# A nanobody against a UspA-family protein, mutation by mutation

The surface this nanobody covered combined a pair of acidic loop residues, a short piece of strand, loops bearing proline and phenylalanine, and a helical face of mixed hydrophobic and polar side chains. It belonged to a nucleotide-binding universal stress protein of the UspA family from Alphaproteobacteria. All structures and changes in binding described here were predicted, and none was measured.

Target sequence: MYHDILVALDLEDPSDVSHTLPAAIHQTQASGARLHAMTVLPSFGMSIVGQYFPPGYEKDLADKVMRQLKDSVRPHLPEGLDVHFAVGEGNVYEAVLTVARRTNADLIVIGAHRPELKDYLLGPNAARVVRHADTSVLVVRPDE

Starting nanobody (VHH): EVQLVESGGGLVQAGGSLRLSCVASGINANLRNRAWYRQPPGNERDWVATIVNGVTLYADSVKGRFTVSRDNAKNTLYLQMNSLEPEDTATYYCWDYDKRIWGQGTLVTVSS

Predicted starting complex, target first:
């Protein structure tokens, strides 16, 4: 029985909405858990020569990504299920682990994320989450 | 090594349109989080538009006129530029947030 379940979503990967998210919702309902949904932004390091962001740009992007996350998740939620939303930044697997700790997650749900490789290989971020997580990890593959 | 190559620049009259392309090539060149920057003659490089996680953001100076899009199967980022003005004259650069690399640039000249 899980208490806090974290699902990490790539908003550009349709299999996360079609497979990963429903799997997390199913586990959440089965356990009577709280659901946490997240996605990750790249780091916008200030030390990059030749790169300039206007003041407030990073916040504007984070706000837009948060809205996109909510819009992608909410249509799939059963009535009465509370969901916490988070946007992490930087390295994908590190951001997932950081949010898992903050939310006291005892299950992390992620997609496999290697569509150009054979079905039995994990993407580098999923593999690193499995290797480094202190919790159970459910890795979701599209249909077979 | 991953490389970014821009194309589609040229000379266009004010009010016209151009479509720029940025192709990513090389091993592990499936690049999704990218941006367009531009450098007007004699000026610093300015941010134009960003696409991250399918979310787009535009500089105020181009909002409503420029559209960024992406074809992931071709590893190509596009910038559709409509209603071009002489102030849009610049070398346009593609930037990748994950690899932290620039393309070589493509020159756009907008004449009256």
């Amino acid at each position: 029985m899980y208490h806090d379940i974290l699902v990490a979503l790539d908003l550009e990967d349709p299999s996360d909405v079609s497979h990963t998210l429903p799997a997390a919702i199913h586990q959440t309902q089965a356990s009577g858990a709280r659901l946490h949904a997240m996605t990750v932004l790249p780091s916008f390091g200030m030390s990059i020569v030749g790169q300039y962001f206007p003041p407030g740009y990073e916040k504007d992007l984070a706000d837009k990504v948060m809205r996109q996350l909510k819009d992608s998740v909410r249509p799939h939620l059963p009535e009465g299920l509370d969901v916490h939303f988070a946007v992490g930044e930087g390295n994908v697997y590190e951001a997932v682990l950081t949010v898992a700790r903050r939310t006291n997650a005892d299950l992390i749900v992620i997609g496999a994320h290697r569509p150009e490789l054979k079905d039995y290989l994990l993407g580098p971020n999923a593999a690193r989450v499995v290797r480094h997580a202190d919790t159970s990890v459910l890795v979701v593959r599209p249909d077979e | 090594e991953v490389q970014l190559v821009e194309s589609g620049g040229g000379l266009v009259q004010a009010g016209g349109s151009l479509r720029l392309s940025c192709v990513a090539s090389g091993i592990n060149a499936n690049l999704r989080n990218r941006a367009w920057y531009r450098q007007p003659p004699g000026n610093e490089r300015d941010w134009v538009a960003t696409i991250v996680n399918g979310v787009t953001l535009y500089a105020d100076s181009v909002k409503g006129r420029f559209t960024v899009s992406r074809d992931n199967a071709k590893n190509t980022l596009y910038l559709q530029m409509n209603s071009l003005e002489p102030e849009d004259t610049a070398t346009y650069y593609c930037w990748d947030y994950d690899k932290r690399i620039w393309g070589q640039g493509t020159l756009v000249t907008v004449s009256s």

Numbering is sequential along each chain and follows no antibody scheme. In the starting model, binder Arg32 and Arg70 formed salt bridges with target Asp10 and Glu12, respectively. CDR2 lay against the helical face and reached the strand, while binder Tyr37, Trp47 and Tyr97 met the target's prolines and aromatic rings.

## The acidic loop and the helical face

In trial 1, p.Arg32Tyr in CDR1 was predicted to be detrimental to binding. The arginine had paired with target Asp10, and tyrosine had no positive charge to offer that carboxylate. Losing the salt bridge was a likely cause, although the variant could not be placed reliably on the target. The starting design was kept.

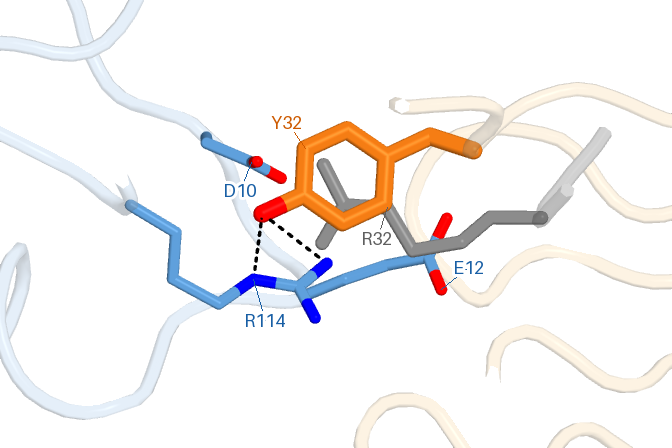
Binder p.Arg32Tyr, with the old side chain in gray, the new one in orange, and target Asp10, Glu12 and Arg114 in blue. Each close-up shows one of several predicted models, with close polar atoms joined by dashes; the description keeps to bonds found in a majority of the models.

Trial 2, p.Asn53Asp + p.Val55Phe + p.Thr56Asp in CDR2, was expected to impair binding severely. Binder Asn53 had hydrogen-bonded to the backbone of target Val40 and, through its own backbone, to Glu12. Binder Val55 had nestled among target Leu61, Lys64, Val65 and Gln68, while binder Thr56 only grazed Lys64. No dependable structure emerged. An acid near Glu12 or a bulky ring against the helix could each have hurt, but their effects were not separable.

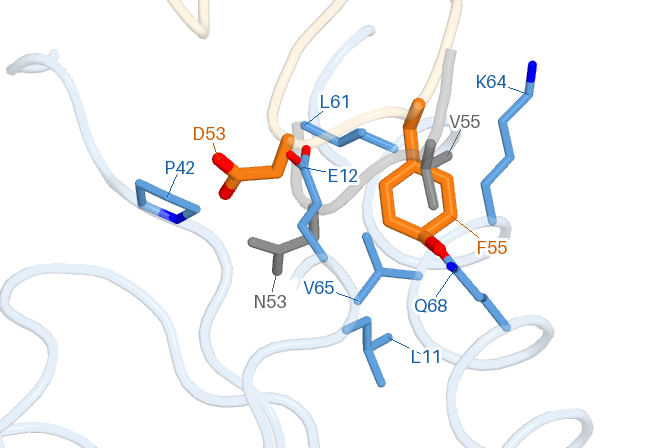
Binder p.Asn53Asp + p.Val55Phe, shown with target residues including Glu12, Leu61, Lys64, Val65 and Gln68.

The p.Val52Ile + p.Leu57Glu + p.Arg100His variant of trial 3 looked, in the prediction, like a worse binder than the best design so far. In CDR2, Val52 had rested on target Pro42 and Leu61, and Leu57 on target Tyr57, Asp60, Leu61 and Lys64. Arg100 in CDR3 had merely brushed target Ser43 and Gly45. The mutations added bulk and charge at hydrophobic contacts, but the new arrangement was too uncertain to show which mattered.

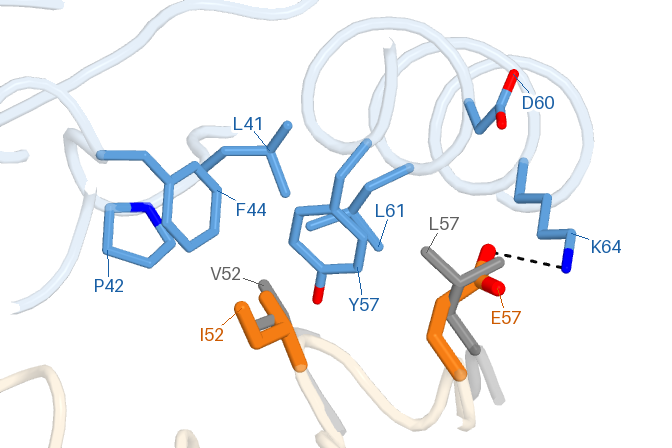
Binder p.Val52Ile + p.Leu57Glu beside target Pro42, Tyr57, Asp60, Leu61 and Lys64.

Applied alone in trial 4, p.Val55Gly was predicted to weaken binding. It removed the side chain that had covered target Leu61, Lys64, Val65 and Gln68. Glycine also makes a backbone more flexible, so lost packing and a looser CDR2 were both plausible explanations. There was no trustworthy model to decide between them.

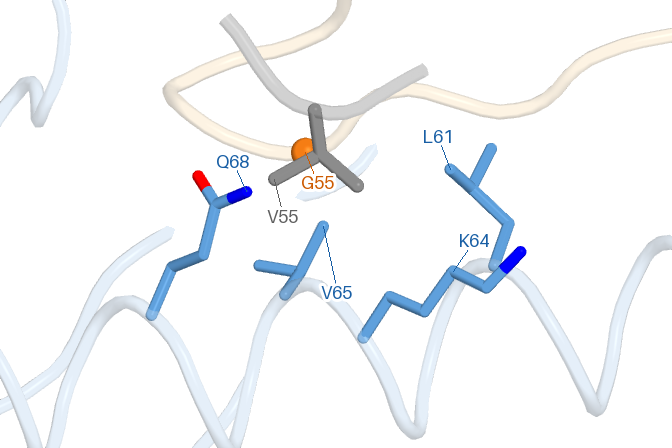
Binder p.Val55Gly opposite target Leu61, Lys64, Val65 and Gln68.

## CDR2 and its neighbours, from strand to helix

Trial 5, p.Asn53Leu + p.Leu57Glu, made little difference to predicted binding and was not carried forward. Binder Leu53 traded the asparagine's hydrogen bonds for hydrophobic contact with target Leu41 and Val65. Binder Glu57 stayed against target Tyr57 and Lys64 and formed a salt bridge with the lysine, but no longer covered Asp60 or Leu61. The hydrogen bond from binder Tyr97 to target Tyr57 also disappeared. Gains and losses may have cancelled.

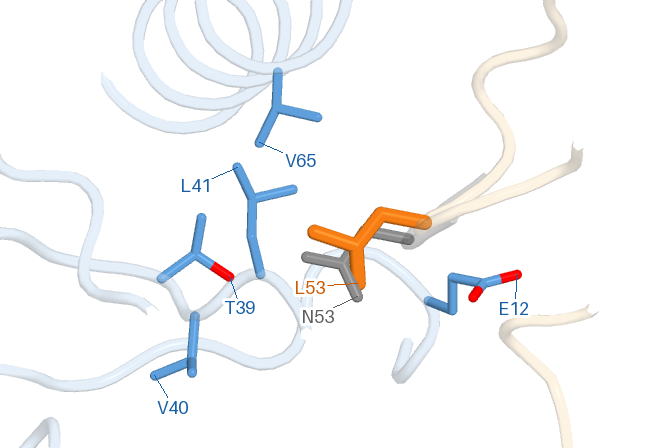
Binder p.Asn53Leu with target Glu12, Thr39, Val40, Leu41 and Val65.

In trial 6, the modelled p.Asn53Ile + p.Leu57Glu variant looked like neither a better nor a worse binder than the best design so far, which remained the starting sequence. Binder Ile53 gave up the same asparagine hydrogen bonds and leaned on target Leu11 and Leu41, while Glu57 again paired with target Lys64. The region beside the strand evidently accepted either aliphatic side chain.

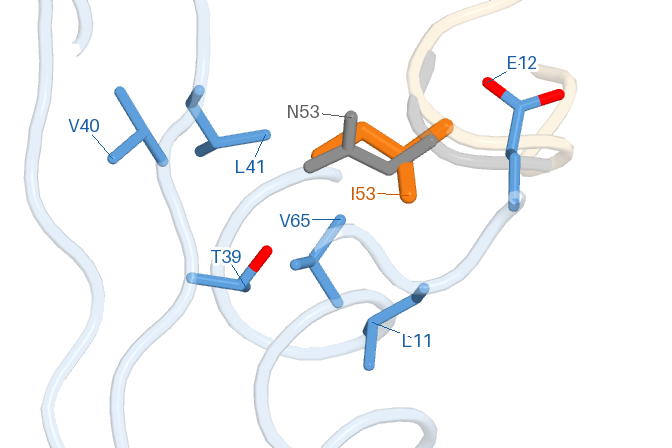
Binder p.Asn53Ile among target Leu11, Glu12, Val40, Leu41 and Val65.

For trial 7, p.Arg32Tyr + p.Asn53Trp was predicted to be highly detrimental. The pair removed both the charge facing target Asp10 and the asparagine bonded to target Val40, and no clear binding geometry was found. The setback exceeded that of p.Arg32Tyr alone, suggesting that tryptophan was too large for position 53, at least in this combination.

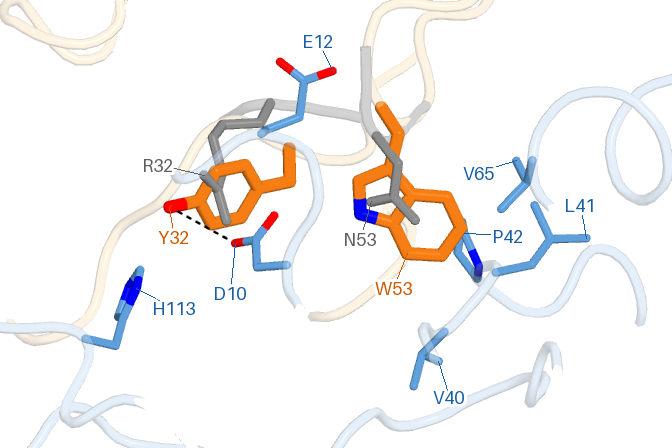
Binder p.Arg32Tyr + p.Asn53Trp near target Asp10, Glu12, Val40, Leu41 and Val65.

Trial 8, p.Asn33Asp + p.Leu57Arg + p.Tyr97Ala, was expected to damage binding badly. Asn33 in CDR1 had touched target Pro42, and Leu57 had lain along the helix. Tyr97 in CDR3 had contacted target Pro42, Phe44 and Phe53 and hydrogen-bonded to target Tyr57. Removing that ring while adding charges at packing positions could have undermined much of the interface, but the complex was too uncertain to blame any one mutation.

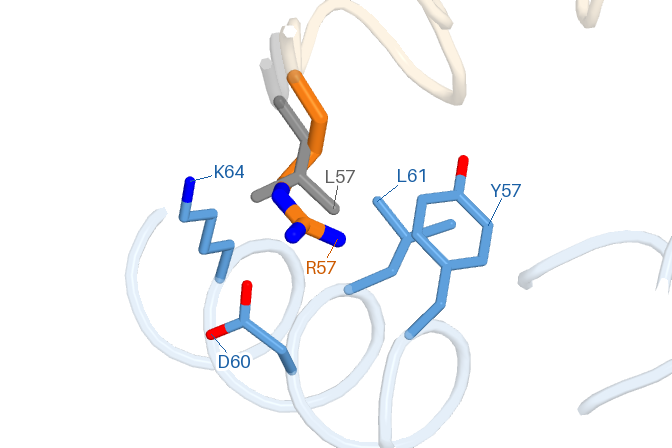
Binder p.Leu57Arg facing target Tyr57, Asp60, Leu61 and Lys64.

The p.Asn53Leu variant of trial 9 looked like a better binder in the prediction and became the best design so far. In place of the hydrogen bonds to target Glu12 and Val40, Leu53 settled against target Val65 and made a backbone hydrogen bond to Gln68. Leucine may have suited this partly hydrophobic spot because it is cheaper to remove from water than an amide.

This also clarified trial 5, which differed only by p.Leu57Glu. The glutamate had apparently erased the leucine's benefit despite its salt bridge, perhaps because it covered less of the helix and brought negative charge near target Asp60.

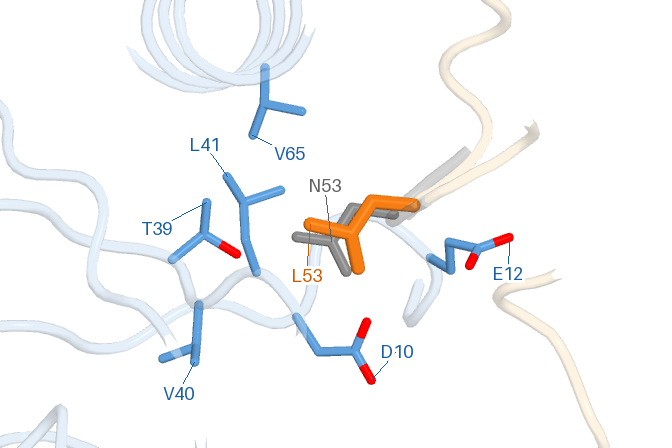
Binder p.Asn53Leu alongside target Asp10, Glu12, Val40, Leu41 and Val65.

On the Leu53 background, trial 10 introduced p.Asn28Tyr + p.Val52Ala + p.Thr56Arg, which was predicted to harm binding greatly. Binder Asn28 had made no lasting contact, and Thr56 had only skimmed target Lys64. Val52 had sat against target Pro42 and Leu61, so shortening it might have left a gap. That remained a guess, since the mutations came together and the variant had no reliable placement.

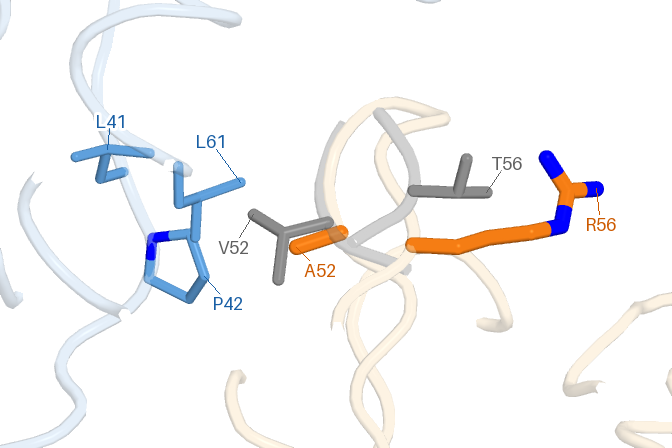
Binder p.Val52Ala + p.Thr56Arg with target Leu41, Pro42 and Leu61.

## The aromatic patch and the adjoining helix

Trial 11, p.Arg34Met + p.Leu57Met + p.Tyr97Phe, was predicted to improve binding, and all three mutations joined Leu53 in the best design so far. Binder Met57 preserved the leucine's contacts with target Tyr57, Asp60, Leu61 and Lys64. In the preceding design, binder Tyr97 had packed against target Pro42 and Phe44, and Phe97 reached Phe53 as well. Position 34 in CDR1 had no persistent contact before or after, and the backbone bond from Leu53 to target Gln68 was lost.

A ring without a hydroxyl may have fitted the nonpolar patch better, and flexible methionine may have adapted well to the helix. None of the three was tested alone, so the credit belonged to the set.

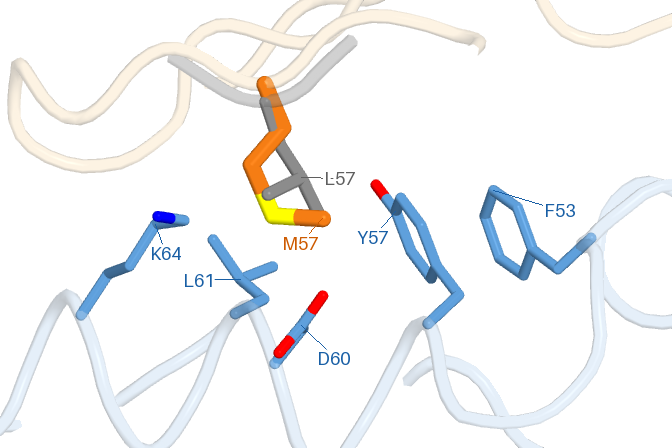
Binder p.Leu57Met beside target Phe53, Tyr57, Asp60, Leu61 and Lys64.

In trial 12, the p.Arg32Trp + p.Val55Ile variant was modelled as a much worse binder than the best design so far. Binder Trp32 lay against target Glu12 but could not replace the salt bridge to Asp10. Ile55 kept the valine's contacts with target Lys64 and Val65 and added Gln68. With the helix still covered, the missing charge seemed the likelier cause, though the isoleucine was not cleared.

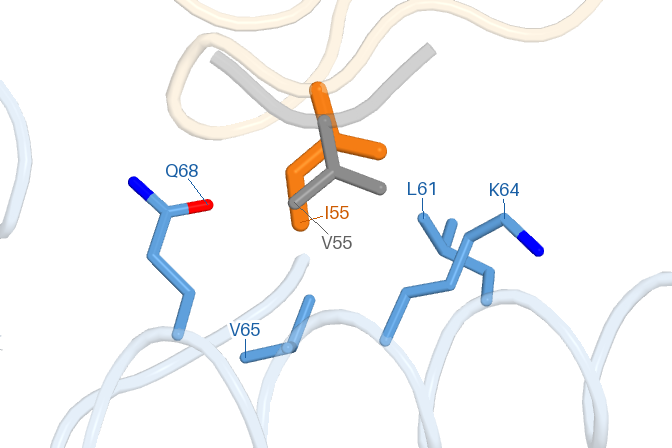
Binder p.Val55Ile against target Leu61, Lys64, Val65 and Gln68.

## CDR1 and the target's loops

Applied in trial 13, p.Asn28Gly + p.Leu31Val was predicted to be beneficial, and both mutations were carried forward. Neither CDR1 position held a stable contact with the target before or after, although the backbone bond from binder Leu53 to target Gln68 returned. Contacts at the mutated sites did not explain the gain. An indirect effect on loop shape was possible.

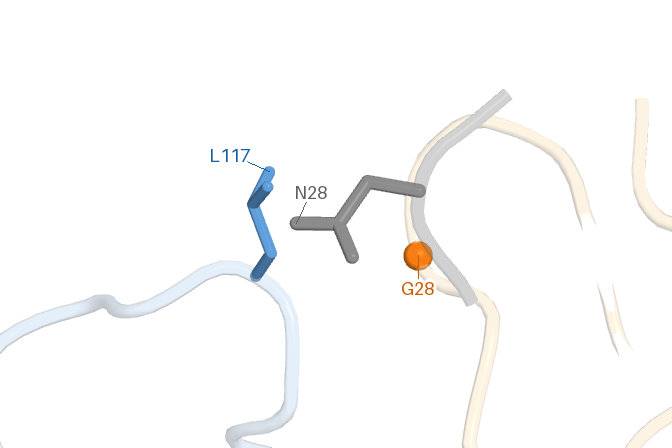
Binder p.Asn28Gly with target Leu117, the old binder superimposed on the new pose.

Trial 14, p.Arg32Leu, was expected to impair binding sharply. In the best design so far, Arg32 formed salt bridges with both target Asp10 and Glu12. Leucine scarcely reached Glu12, and a new backbone hydrogen bond from binder Gly54 to that residue did not compensate. This single mutation gave the clearest evidence that the acidic loop favored a long, positively charged partner.

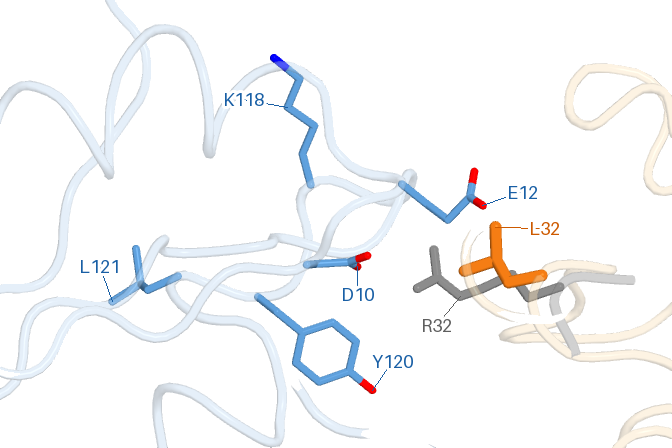
Binder p.Arg32Leu with target Asp10, Glu12, Lys118, Tyr120 and Leu121.

The p.Asn33Tyr variant of trial 15 looked, by prediction, like a far poorer binder than the best design so far. Tyrosine touched target Pro42 as asparagine had, but its surroundings shifted. Binder Val52 lost target Pro42, binder Tyr37 lost target Val49, and the Leu53 backbone bond moved from target Gln68 to Glu12. New packing of binder Arg32 against Glu12 and Leu53 against target Leu41 did not make up for this. The larger ring may have pushed neighbouring residues out of position.

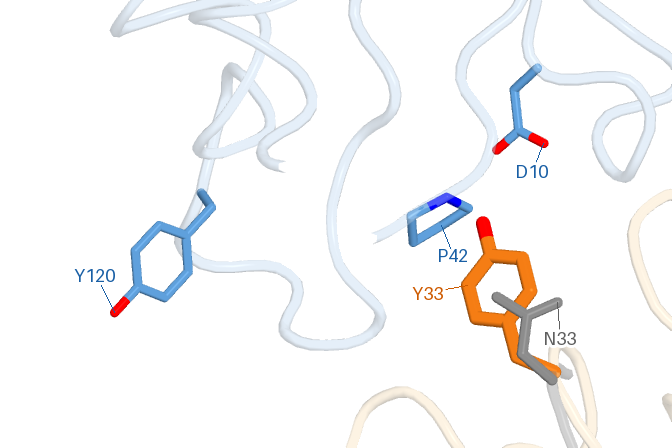
Binder p.Asn33Tyr near target Asp10, Pro42 and Tyr120.

## CDR3, the aromatic patch and the acidic loop

In trial 16, p.Arg32Thr + p.Phe97Met + p.Asp98Arg was predicted to be strongly detrimental. Binder Thr32 touched target Glu12 without the arginine's salt bridges, and Met97 retained target Pro42 and Phe44 but lost Phe53. Binder Asp98 had hardly met Pro42, whereas Arg98 packed against it and hydrogen-bonded to the backbones of target Val40 and Gly90. Binder Gly54 also gained a backbone bond to Glu12.

In the framework, however, Tyr37 lost target Val49 and Tyr52, and binder Arg45 lost Tyr52 too. The added hydrogen bonds apparently counted for less than the lost charge pairing and hydrophobic contact.

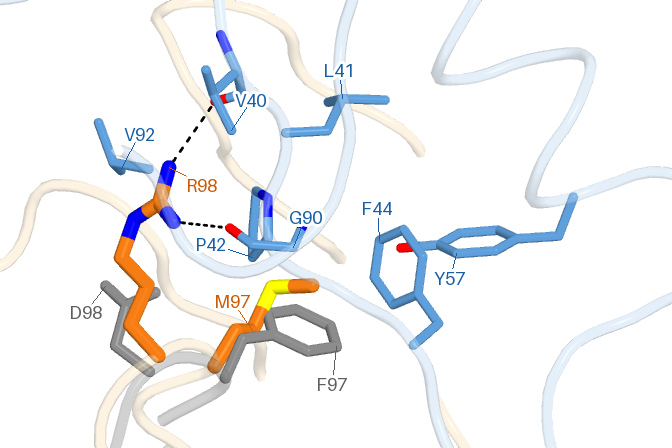
Binder p.Phe97Met + p.Asp98Arg among target Val40, Pro42, Phe44, Tyr57 and Gly90.

Trial 17, p.Leu53Glu + p.Phe97Asp, was computed to weaken binding by a wide margin. Binder Glu53 left target Val65 and Gln68 and formed hydrogen bonds with Leu11 and Glu12, and the binder's Gly54 backbone also bonded to Glu12. The new carboxylate, though, sat close to that of target Asp10. Binder Asp97 kept only a glancing contact with target Pro42 and lost Phe44 and Phe53. Charge repulsion and the uncovered aromatic patch could both have contributed.

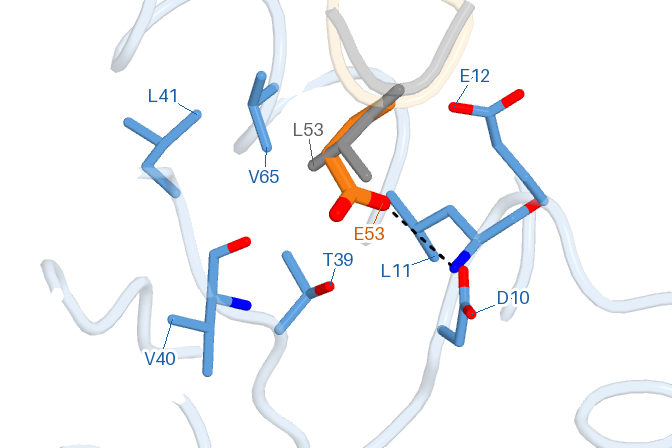
Binder p.Leu53Glu with target Asp10, Leu11, Glu12, Leu41 and Val65.

## The whole interface

The best design overall came from trial 13 and carried p.Asn28Gly + p.Leu31Val + p.Arg34Met + p.Asn53Leu + p.Leu57Met + p.Tyr97Phe. It was predicted to bind far better than the starting nanobody, and its interface was modelled with confidence.

Final sequence: EVQLVESGGGLVQAGGSLRLSCVASGIGANVRNMAWYRQPPGNERDWVATIVLGVTMYADSVKGRFTVSRDNAKNTLYLQMNSLEPEDTATYYCWDFDKRIWGQGTLVTVSS

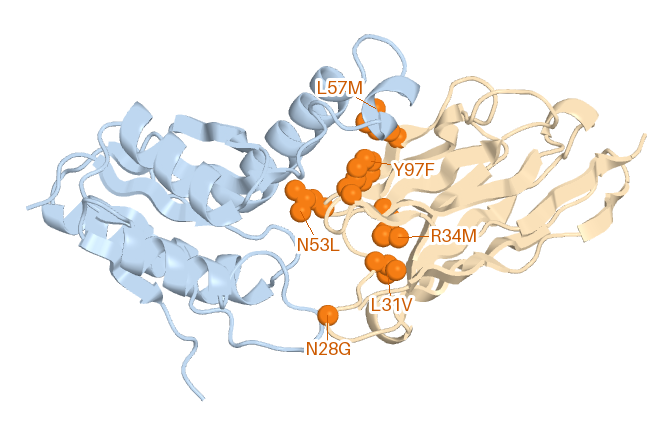
The final complex, with the target in pale blue, the binder in pale orange, and side chains that differ from the start as orange spheres.

The predictions favored positive charge at the acidic loop and well-fitted hydrophobic side chains across most of the remaining site. Binder Arg32 paired with target Asp10 and Glu12, supported by binder Arg70, and every variant that replaced it fared worse. Along the helical face, the preferred binder residues were Val52, Leu53, Val55 and Met57, with Thr50 hydrogen-bonding to target Tyr57. An aromatic ring at binder position 97 suited target Pro42, Phe44 and Phe53. Binder Tyr37, Arg45, Trp47, Trp95 and Trp102 covered the patch from target Val49 to Tyr57, though they were never varied.

The changes to avoid, on these predictions, were an uncharged residue at binder position 32, a large ring at 33, glycine at 55 and glutamate at 57. Acids or tryptophan at 53, substitutions at 52 and loss of the ring at 97 also appeared unfavorable, but only ever in combination with other mutations. Extra hydrogen bonds or a new salt bridge brought no predicted gain when they came at the expense of Arg32 or of hydrophobic packing.